Client: The target is the SCAN box domain-containing protein from Mytilus coruscus, and the binder is a nanobody. Both chains are numbered sequentially as shown.
Target sequence: MDMPKWMSELVEKGGSVTECLTLWNEIQATEREERAAARDLKRVEMEREICMRELEIKEKEIAAQQALGVAAPVTSKDQKYSKLPKFIEGQDLDVFLKSFEKLATLHKWAKSEWPVRIVPLLSGKALEAYSRLSDADGGNYDKIKDAILKRYELTAEAYWEKISVCYSGKRRVI
Starting binder, the first parent sequence: QVQLVESGGGLVQAGGSLRLSCAASGSISGIILMGWYRQAPGKQRELVAAILSAGITFYADSVKGRFTLSRDNAKNTVYLQMNSLKPEDTAVYYCNVLKDIDYWGQGTQVTVSS

Co-folded model of the target and the binder:
């Protein structure tokens, strides 16, 4: 990529060449990181959608077998089709949690084992929220879910509080 | 950074036993989960056994009753005792530690001959 014209002009007017090149390289690196993150998010969303479609197909197959009088339990033989990808930042948290709960229900996992099955799928803020739980609460799925949802709520609340401070800077109410 | 050193793999006859070990070192405070994954040729990596910091253990259905995960906190080491081994257990076994991100061992080959 070519150096921006504004940067060449700034250097001609006495700006530091080293500082300008450093800033430009940081901007280019940030842009590369953003494109990579967008590709990763798109890939993970596609993988989740495939997993959910496969679960939907399994549900219909089970229902069809039951209608024919054949009771077949859900099998884990096709692990390729039932694996939920790791949750990454940028995905819809509610959709992820619903996807996990559907997977767990179809596999008939005991609720007591849900923590050890969801924790490996967490990352970022969700994993941080888990890490702050006590050992007792960290073994309870409902507590884990509540902690993760609350962590994402507080992020939204902090954003609105920052906006309120900006606007209320004209009024000393808050 | 967490470094993981695995040992204990090898060749064993069906019905035999192996004990895998994984020692964690480096920045080991705040570990959330320690465990073992395995990957057979042509298959995806699957979770075999794990233990949360909360003390809850997980075993894949295919290994329940045959494999036992244990932890030595003084040595920051987890062990996977594998009994009644079957040819289907043949895979590369990877130690995994979850802290801020996943950390992985180099893998150790387990081969169960019939």
């Amino acid at each position: 990529m070519d150096m921006p014209k504004w940067m060449s002009e700034l250097v001609e007017k006495g700006g530091s060449v080293t500082e300008c090149l450093t800033l430009w390289n940081e901007i280019q690196a940030t842009e590369r990181e953003e494109r990579a993150a967008a590709r990763d998010l798109k890939r993970v969303e596609m993988e989740r959608e495939i997993c959910m479609r496969e679960l939907e197909i399994k549900e219909k197959e089970i229902a069809a077998q039951q209608a024919l009088g054949v009771a077949a339990p859900v099998t884990s033989k096709d692990q390729k089709y039932s694996k939920l990808p790791k949750f990454i930042e940028g995905q819809d948290l509610d959709v992820f949690l619903k996807s996990f709960e559907k997977l767990a229900t179809l596999h008939k996992w005991a609720k007591s084992e849900w923590p050890v099955r969801i924790v490996p799928l967490l990352s970022g803020k969700a994993l941080e929220a888990y890490s702050r739980l006590s050992d007792a609460d960290g073994g309870n799925y409902d507590k884990i879910k509540d902690a993760i949802l609350k962590r994402y709520e507080l992020t939204a609340e902090a954003y609105w509080e920052k906006i309120s401070v900006c606007y209320s800077g004209k009024r000393r109410v808050i | 950074q967490v470094q993981l050193v695995e040992s204990g793999g090898g060749l064993v006859q069906a019905g035999g036993s192996l004990r895998l070990s994984c020692a964690a070192s480096g920045s080991i405070s705040g570990i959330i989960l320690m465990g073992w994954y395995r990957q057979a040729p042509g298959k995806q990596r699957e979770l075999v056994a794990a233990i949360l910091s909360a003390g809850i253990t997980f075993y894949a259905d295919s290994v329940k009753g045959r494999f036992t995960l244990s932890r030595d906190n003084a040595k920051n080491t987890v062990y996977l005792q594998m009994n009644s081994l079957k040819p289907e257990d043949t895979a590369v076994y990877y130690c995994n530690v979850l802290k801020d991100i996943d950390y992985w061992g180099q893998g150790t080959q387990v081969t169960v001959s019939s």

Consultant: Every structure and every effect on binding here is computed, judged from how a structure prediction model rates the interface; nothing is measured.

Client: Identify the impact of Ile56→Leu, in CDR2, on the predicted binding strength of this binder.

Consultant: In the parent sequence, Ile56 rests against the target's Val116 and Gly139. Predicted binding strength is essentially unaffected, so Ile56 stays. In the model Leu56 leans on the target's Pro115 instead. The two side chains are equally greasy and alike in size, so one oily contact probably stands in for another.

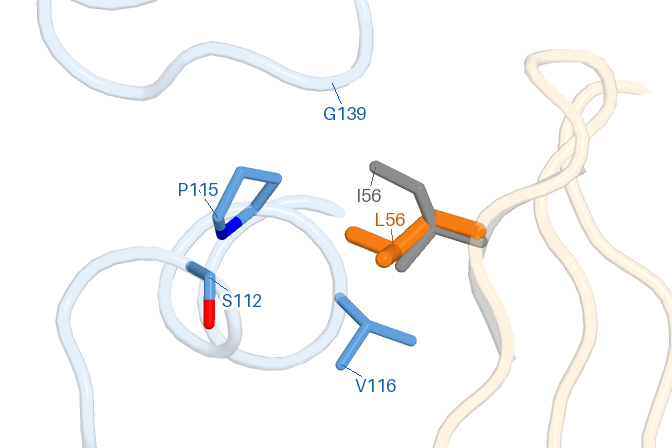
Ile56→Leu in CDR2, with the old side chain in gray, the new one in orange and target residues Ser112, Pro115, Val116 and Gly139 in blue. Each close-up shows one of several predicted models, with close polar atoms joined by dashes; the description keeps to bonds found in a majority of the models.

Client: Two changes together: Phe58→Leu in CDR2 and Asp102→Glu in CDR3. Are they predicted to weaken the interaction between the binder and the target?

Consultant: Phe58 lies against the target's Val116 and Arg117, while Asp102 forms a salt bridge with the target's Lys86. Yes, the pair is predicted to weaken the interaction, and the parent sequence stands. The model doesn't settle on a reliable placement for the variant, so there are no new contacts to read. Glu keeps the negative charge but is longer, and Leu keeps the grease but loses the ring. Which of these matters can't be told from the pair.

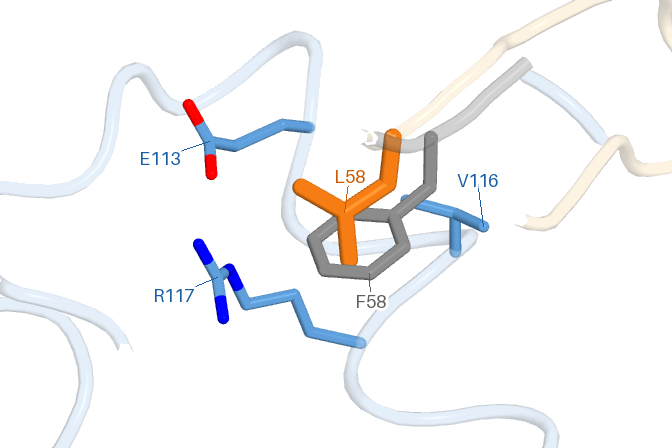
Phe58→Leu in CDR2, beside target residues Glu113, Val116 and Arg117.

Client: I'm planning to introduce Leu98→Phe, in CDR3. What happens to predicted binding?

Consultant: Leu98 sits against two greasy target residues, Val119 and Leu127. Predicted binding falls sharply, and Leu98 is kept. The variant's position at the interface is too uncertain to describe. Phe is just as oily as Leu but bulkier and flat, so the likely problem is fit rather than polarity.

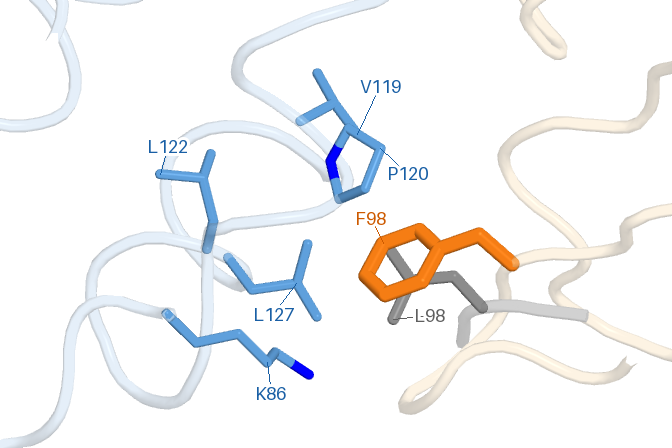
Leu98→Phe in CDR3, with target residues Lys86, Val119, Pro120, Leu122 and Leu127.

Client: How would you characterise the predicted impact of Leu33→Phe in CDR1, made together with Leu52→Asp in CDR2, on the bound state?

Consultant: Leu33 touches the target's Pro120, and Leu52 covers Pro115, Val116 and Val119. The bound state is predicted to be destabilised, and neither change is carried forward. No trustworthy contacts can be assigned to the new residues. A charged Asp facing Pro115 and two valines is a plausible burden, since that surface offers it no partner charge. Still, the larger ring at position 33 could share the blame.

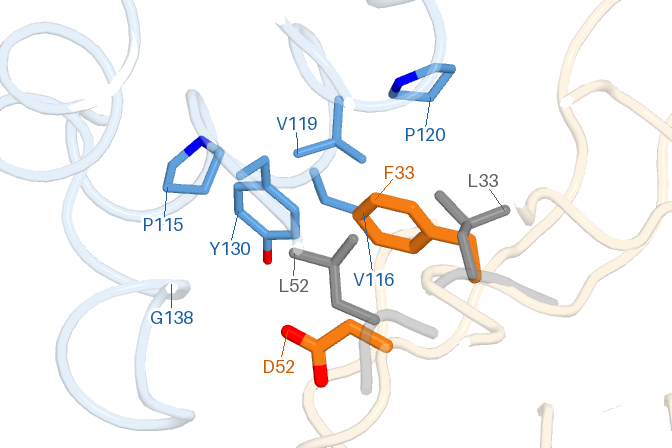
Leu33→Phe and Leu52→Asp laid onto the earlier design's pose, with target residues Pro115, Val116, Val119, Pro120, Tyr130 and Gly138.

Client: Take Leu52→Met in CDR2 along with Asp100→Leu in CDR3. Is that variant predicted to hold the target more tightly or more loosely than the parent sequence does?

Consultant: Leu52 has the same three partners as before, Pro115, Val116 and Val119, while Asp100 only grazes the target's Leu127. The prediction is much looser binding, so both original residues remain. Again the model gives no dependable pose. Met is oily like Leu, and Leu100 would be oily where a charge stood, so simple greasiness doesn't account for the drop. The contacts leave it unexplained, and the two changes can't be separated.

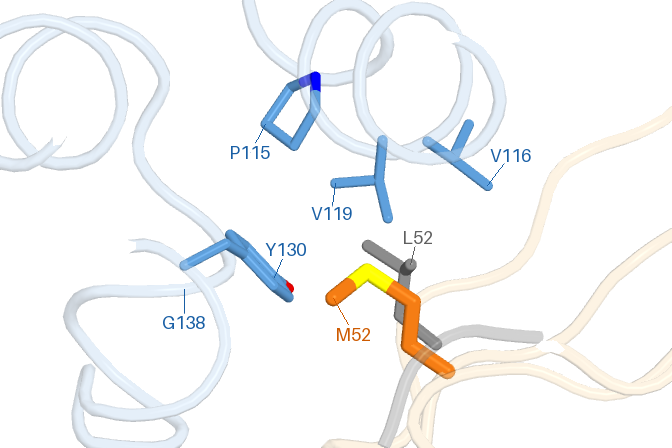
Leu52→Met laid onto the earlier design's pose, with target residues Pro115, Val116, Val119, Tyr130 and Gly138.

Client: Say what Ile32→Pro, in CDR1, is predicted to do to the interaction with the target.

Consultant: Ile32 nestles against the target's Leu127, Tyr130 and Ser131. The change is predicted to loosen the interaction severely, and Ile32 is retained. Where Pro32 would sit can't be said with confidence. Pro has a smaller oily surface than Ile and a rigid ring that restricts the backbone, so it may both cover less of the target and disturb the loop.

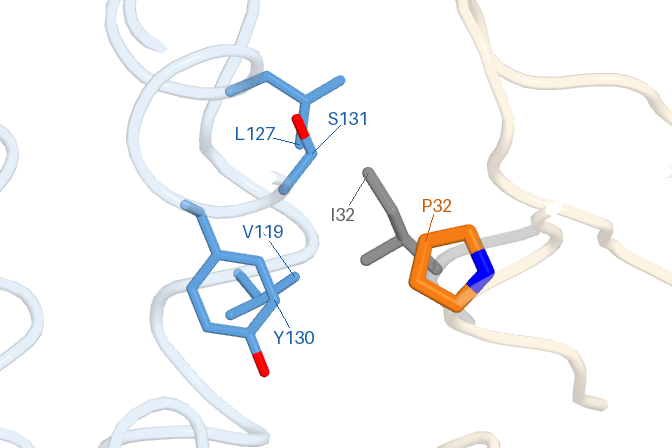
Ile32→Pro laid onto the earlier design's pose, with target residues Val119, Leu127, Tyr130 and Ser131.

Client: Identify the impact of Ala54→Gly, in CDR2, on predicted binding strength.

Consultant: Ala54 packs against the target's Asp135. Predicted binding strength increases, and Gly54 joins the parent sequence. Gly54 has only a faint contact with Asp135, so the gain doesn't come from added contact. A methyl group has little to offer an acidic side chain, and removing it may simply ease the fit.

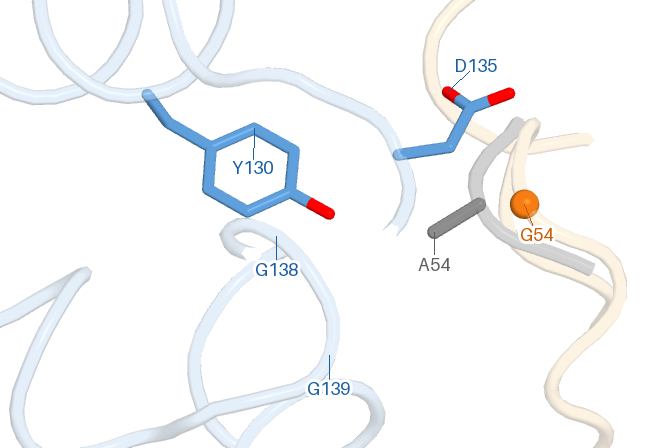
Ala54→Gly in CDR2, with target residues Tyr130, Asp135, Gly138 and Gly139.

Client: Now Ile32→Leu in CDR1 and Ala50→Ile in CDR2, on the parent sequence with Gly54. Is the pair predicted to weaken the interaction?

Consultant: Ile32 touches Leu127, Tyr130 and Ser131, and Ala50 has only a slight contact with Val116, all on the target. No, the interaction is predicted to tighten, and both changes are carried forward. Leu32 keeps all three of its predecessor's partners. Ile50 now presses properly against Val116, although Leu52 loses its contact with Pro115. The larger oily side chain at position 50 is a reasonable source of the gain, but the pair was never split, so Leu32 may contribute too.

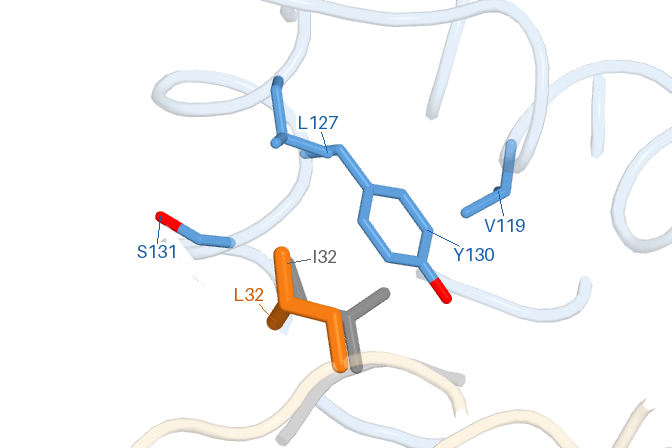
Ile32→Leu in CDR1, with target residues Val119, Leu127, Tyr130 and Ser131.

Client: I'm planning to introduce Ile50→Met at that same CDR2 position. What happens to predicted binding?

Consultant: Ile50 lies on the target's Val116. Predicted binding stays put, and the parent sequence keeps Ile50. Met50 touches Val116 and also Pro120. Both side chains are oily and of similar bulk, which probably makes them interchangeable here; the extra contact brings no visible benefit.

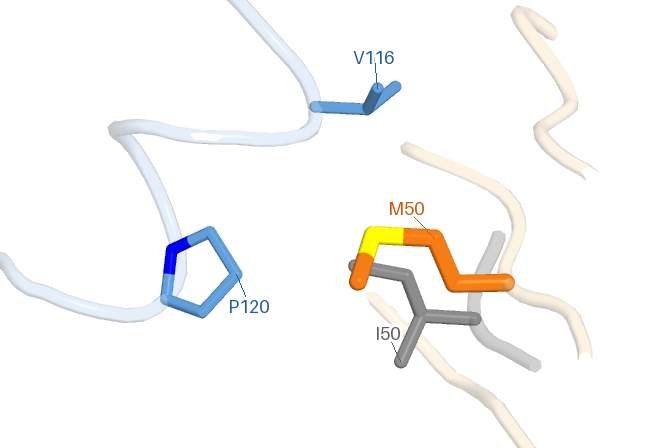
Ile50→Met in CDR2, with target residues Val116 and Pro120.

Client: How would you characterise the predicted impact of Gly54→Asn plus Phe58→Glu, both in CDR2, on the bound state?

Consultant: Gly54 barely meets the target's Asp135, and Phe58 still covers Val116 and Arg117. The bound state is predicted to be strongly destabilised, and both changes are dropped. No reliable contacts emerge for either new residue. Glu58 could in principle pair with the positive Arg117, so charge alone doesn't explain the loss. Nor can the pair show whether Asn54 or Glu58 is responsible.

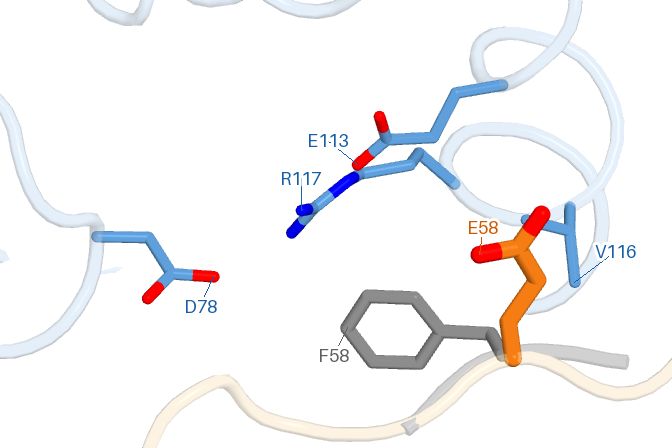
Phe58→Glu laid onto the earlier design's pose, with target residues Asp78, Glu113, Val116 and Arg117.

Client: Phe58→Asn, alone. Is this variant's predicted binding tighter or looser than that of the parent sequence?

Consultant: The residue being replaced is the same Phe58, against the target's Val116 and Arg117. The prediction is tighter binding, and Asn58 enters the parent sequence. Asn58 keeps both partners, and Leu52 regains its contact with Pro115. One drawback appears: the binder's Lys64, in the framework, comes close to Arg117, and like charges repel. A compact, polar, uncharged side chain probably suits a spot that borders both an oily residue and a charged one.

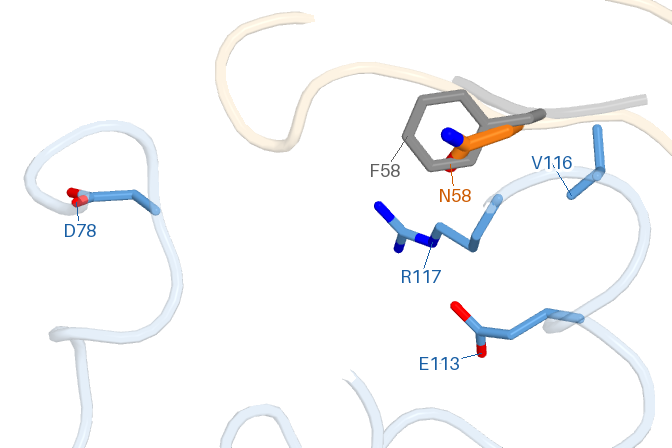
Phe58→Asn in CDR2, with target residues Asp78, Glu113, Val116 and Arg117.

Client: Say what Asn58→Trp is predicted to do to the interaction with the target.

Consultant: Asn58 touches Val116 and Arg117. The change is predicted to loosen the interaction greatly, so Asn58 stays. Trp58 actually gains contacts: it packs on the target's Glu113, Val116 and Arg117 and hydrogen-bonds to Glu113. Elsewhere, though, Ile50 loses Pro120 and Ser53 loses its hydrogen bond to Asp135, while Lys64 moves out of its awkward closeness to Arg117. Trp's bulk likely costs more at its neighbours than it earns locally.

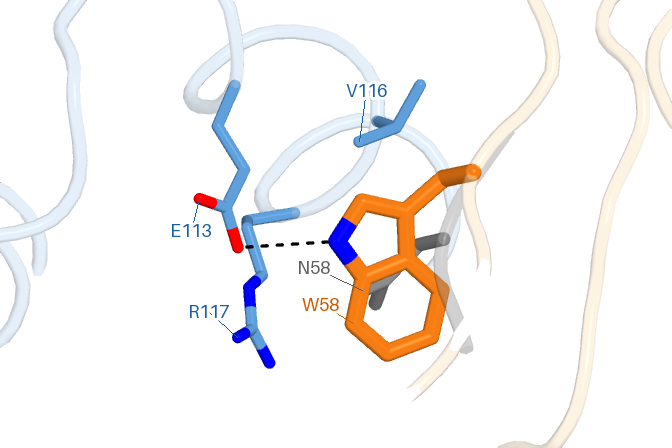
Asn58→Trp in CDR2, with target residues Glu113, Val116 and Arg117.

Client: Identify the impact of Asp102→Ala, in CDR3, on predicted binding strength.

Consultant: Asp102 holds a salt bridge with the target's Lys86. Predicted binding strength decreases, and Asp102 is kept. Ala102 has no lasting contact with the target. With nothing else changed, the likely reason is the lost charge: Ala can't answer a positive lysine.

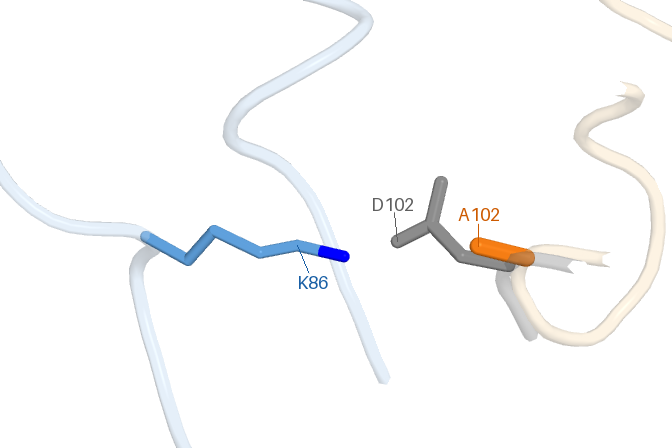
Asp102→Ala in CDR3, with target residue Lys86.

Client: Is Leu33→Ile in CDR1, combined with Asp102→Gln in CDR3, predicted to weaken the interaction?

Consultant: Leu33 rests on the target's Pro120, and Asp102 pairs with Lys86. Yes, it is predicted to weaken the interaction badly, and the parent sequence is unchanged. Ile33 reaches Val119 as well as Pro120, but Gln102 only skims Lys86 and Pro120, and the whole pose shifts. Gln is polar but uncharged, so it can't replace the salt bridge. That probably contributes, though the share due to Ile33 is unknown.

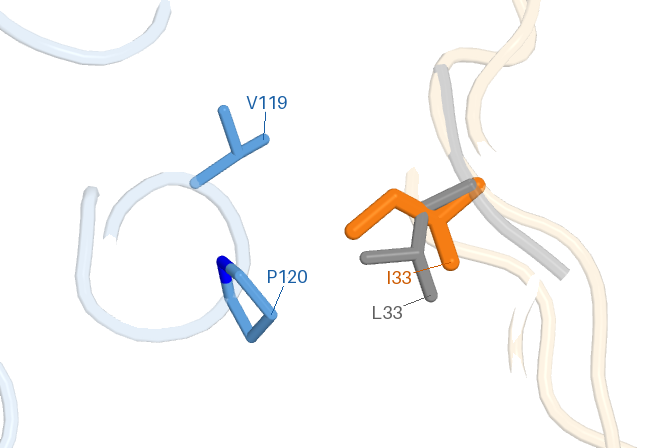
Leu33→Ile in CDR1, with target residues Val119 and Pro120.

Client: I'm planning to introduce Gly54→Arg, in CDR2. What happens to predicted binding?

Consultant: Gly54 has just its faint contact with Asp135. Predicted binding drops sharply, and Gly54 remains. Yet Arg54 looks busy: it packs on the target's Tyr130, Asp135 and Gly138 and hydrogen-bonds to the backbone of Leu133 and Ser134. Ser53 loses its hydrogen bond to Asp135 in exchange. Even with opposite charges near each other, so large a side chain may crowd this spot; the contacts alone don't explain so big a loss.

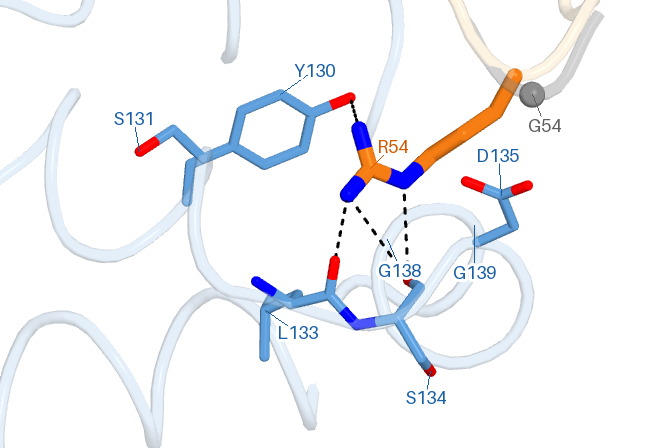
Gly54→Arg in CDR2, with target residues Tyr130, Ser131, Leu133, Ser134, Asp135, Gly138 and Gly139.

Client: Which sequence stands as the overall best, and how does it compare with the start?

Consultant: It is the parent sequence carrying Leu32, Ile50, Gly54 and Asn58, and its predicted binding is far better than the starting design's.
Final binder: QVQLVESGGGLVQAGGSLRLSCAASGSISGILLMGWYRQAPGKQRELVAIILSGGITNYADSVKGRFTLSRDNAKNTVYLQMNSLKPEDTAVYYCNVLKDIDYWGQGTQVTVSS

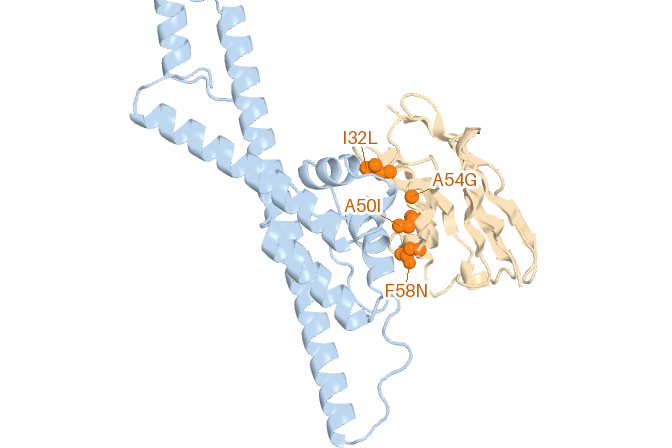
The whole final complex, target in pale blue and binder in pale orange, with the side chains that differ from the start as orange spheres.

Client: So what does this target want from a binder?

Consultant: The predictions favor an oily core with polar contacts around it. Leu98 should face Val119 and Leu127; Phe there is predicted to be costly. Leu52 belongs over Pro115, Val116 and Val119, though its replacements were only tried alongside other changes. Position 32 wants a branched oily side chain, Ile or Leu, against Leu127, Tyr130 and Ser131, and not Pro. Leu33 on Pro120 is the safe choice, with the same doubt about paired changes. Position 50 accepts Ile or Met near Val116, and position 56 accepts Ile or Leu.

At the edges, Asp102 should keep its negative charge for Lys86: Ala is predicted to weaken binding, and the paired variants with Glu or Gln also fare worse. Position 58 favors compact, polar Asn beside Val116 and Arg117, with Trp to be avoided. Position 54 favors Gly near Asp135, and Arg is a poor choice despite its many contacts. That is the wider lesson: a new contact helps little, by these predictions, if it disturbs the neighbours.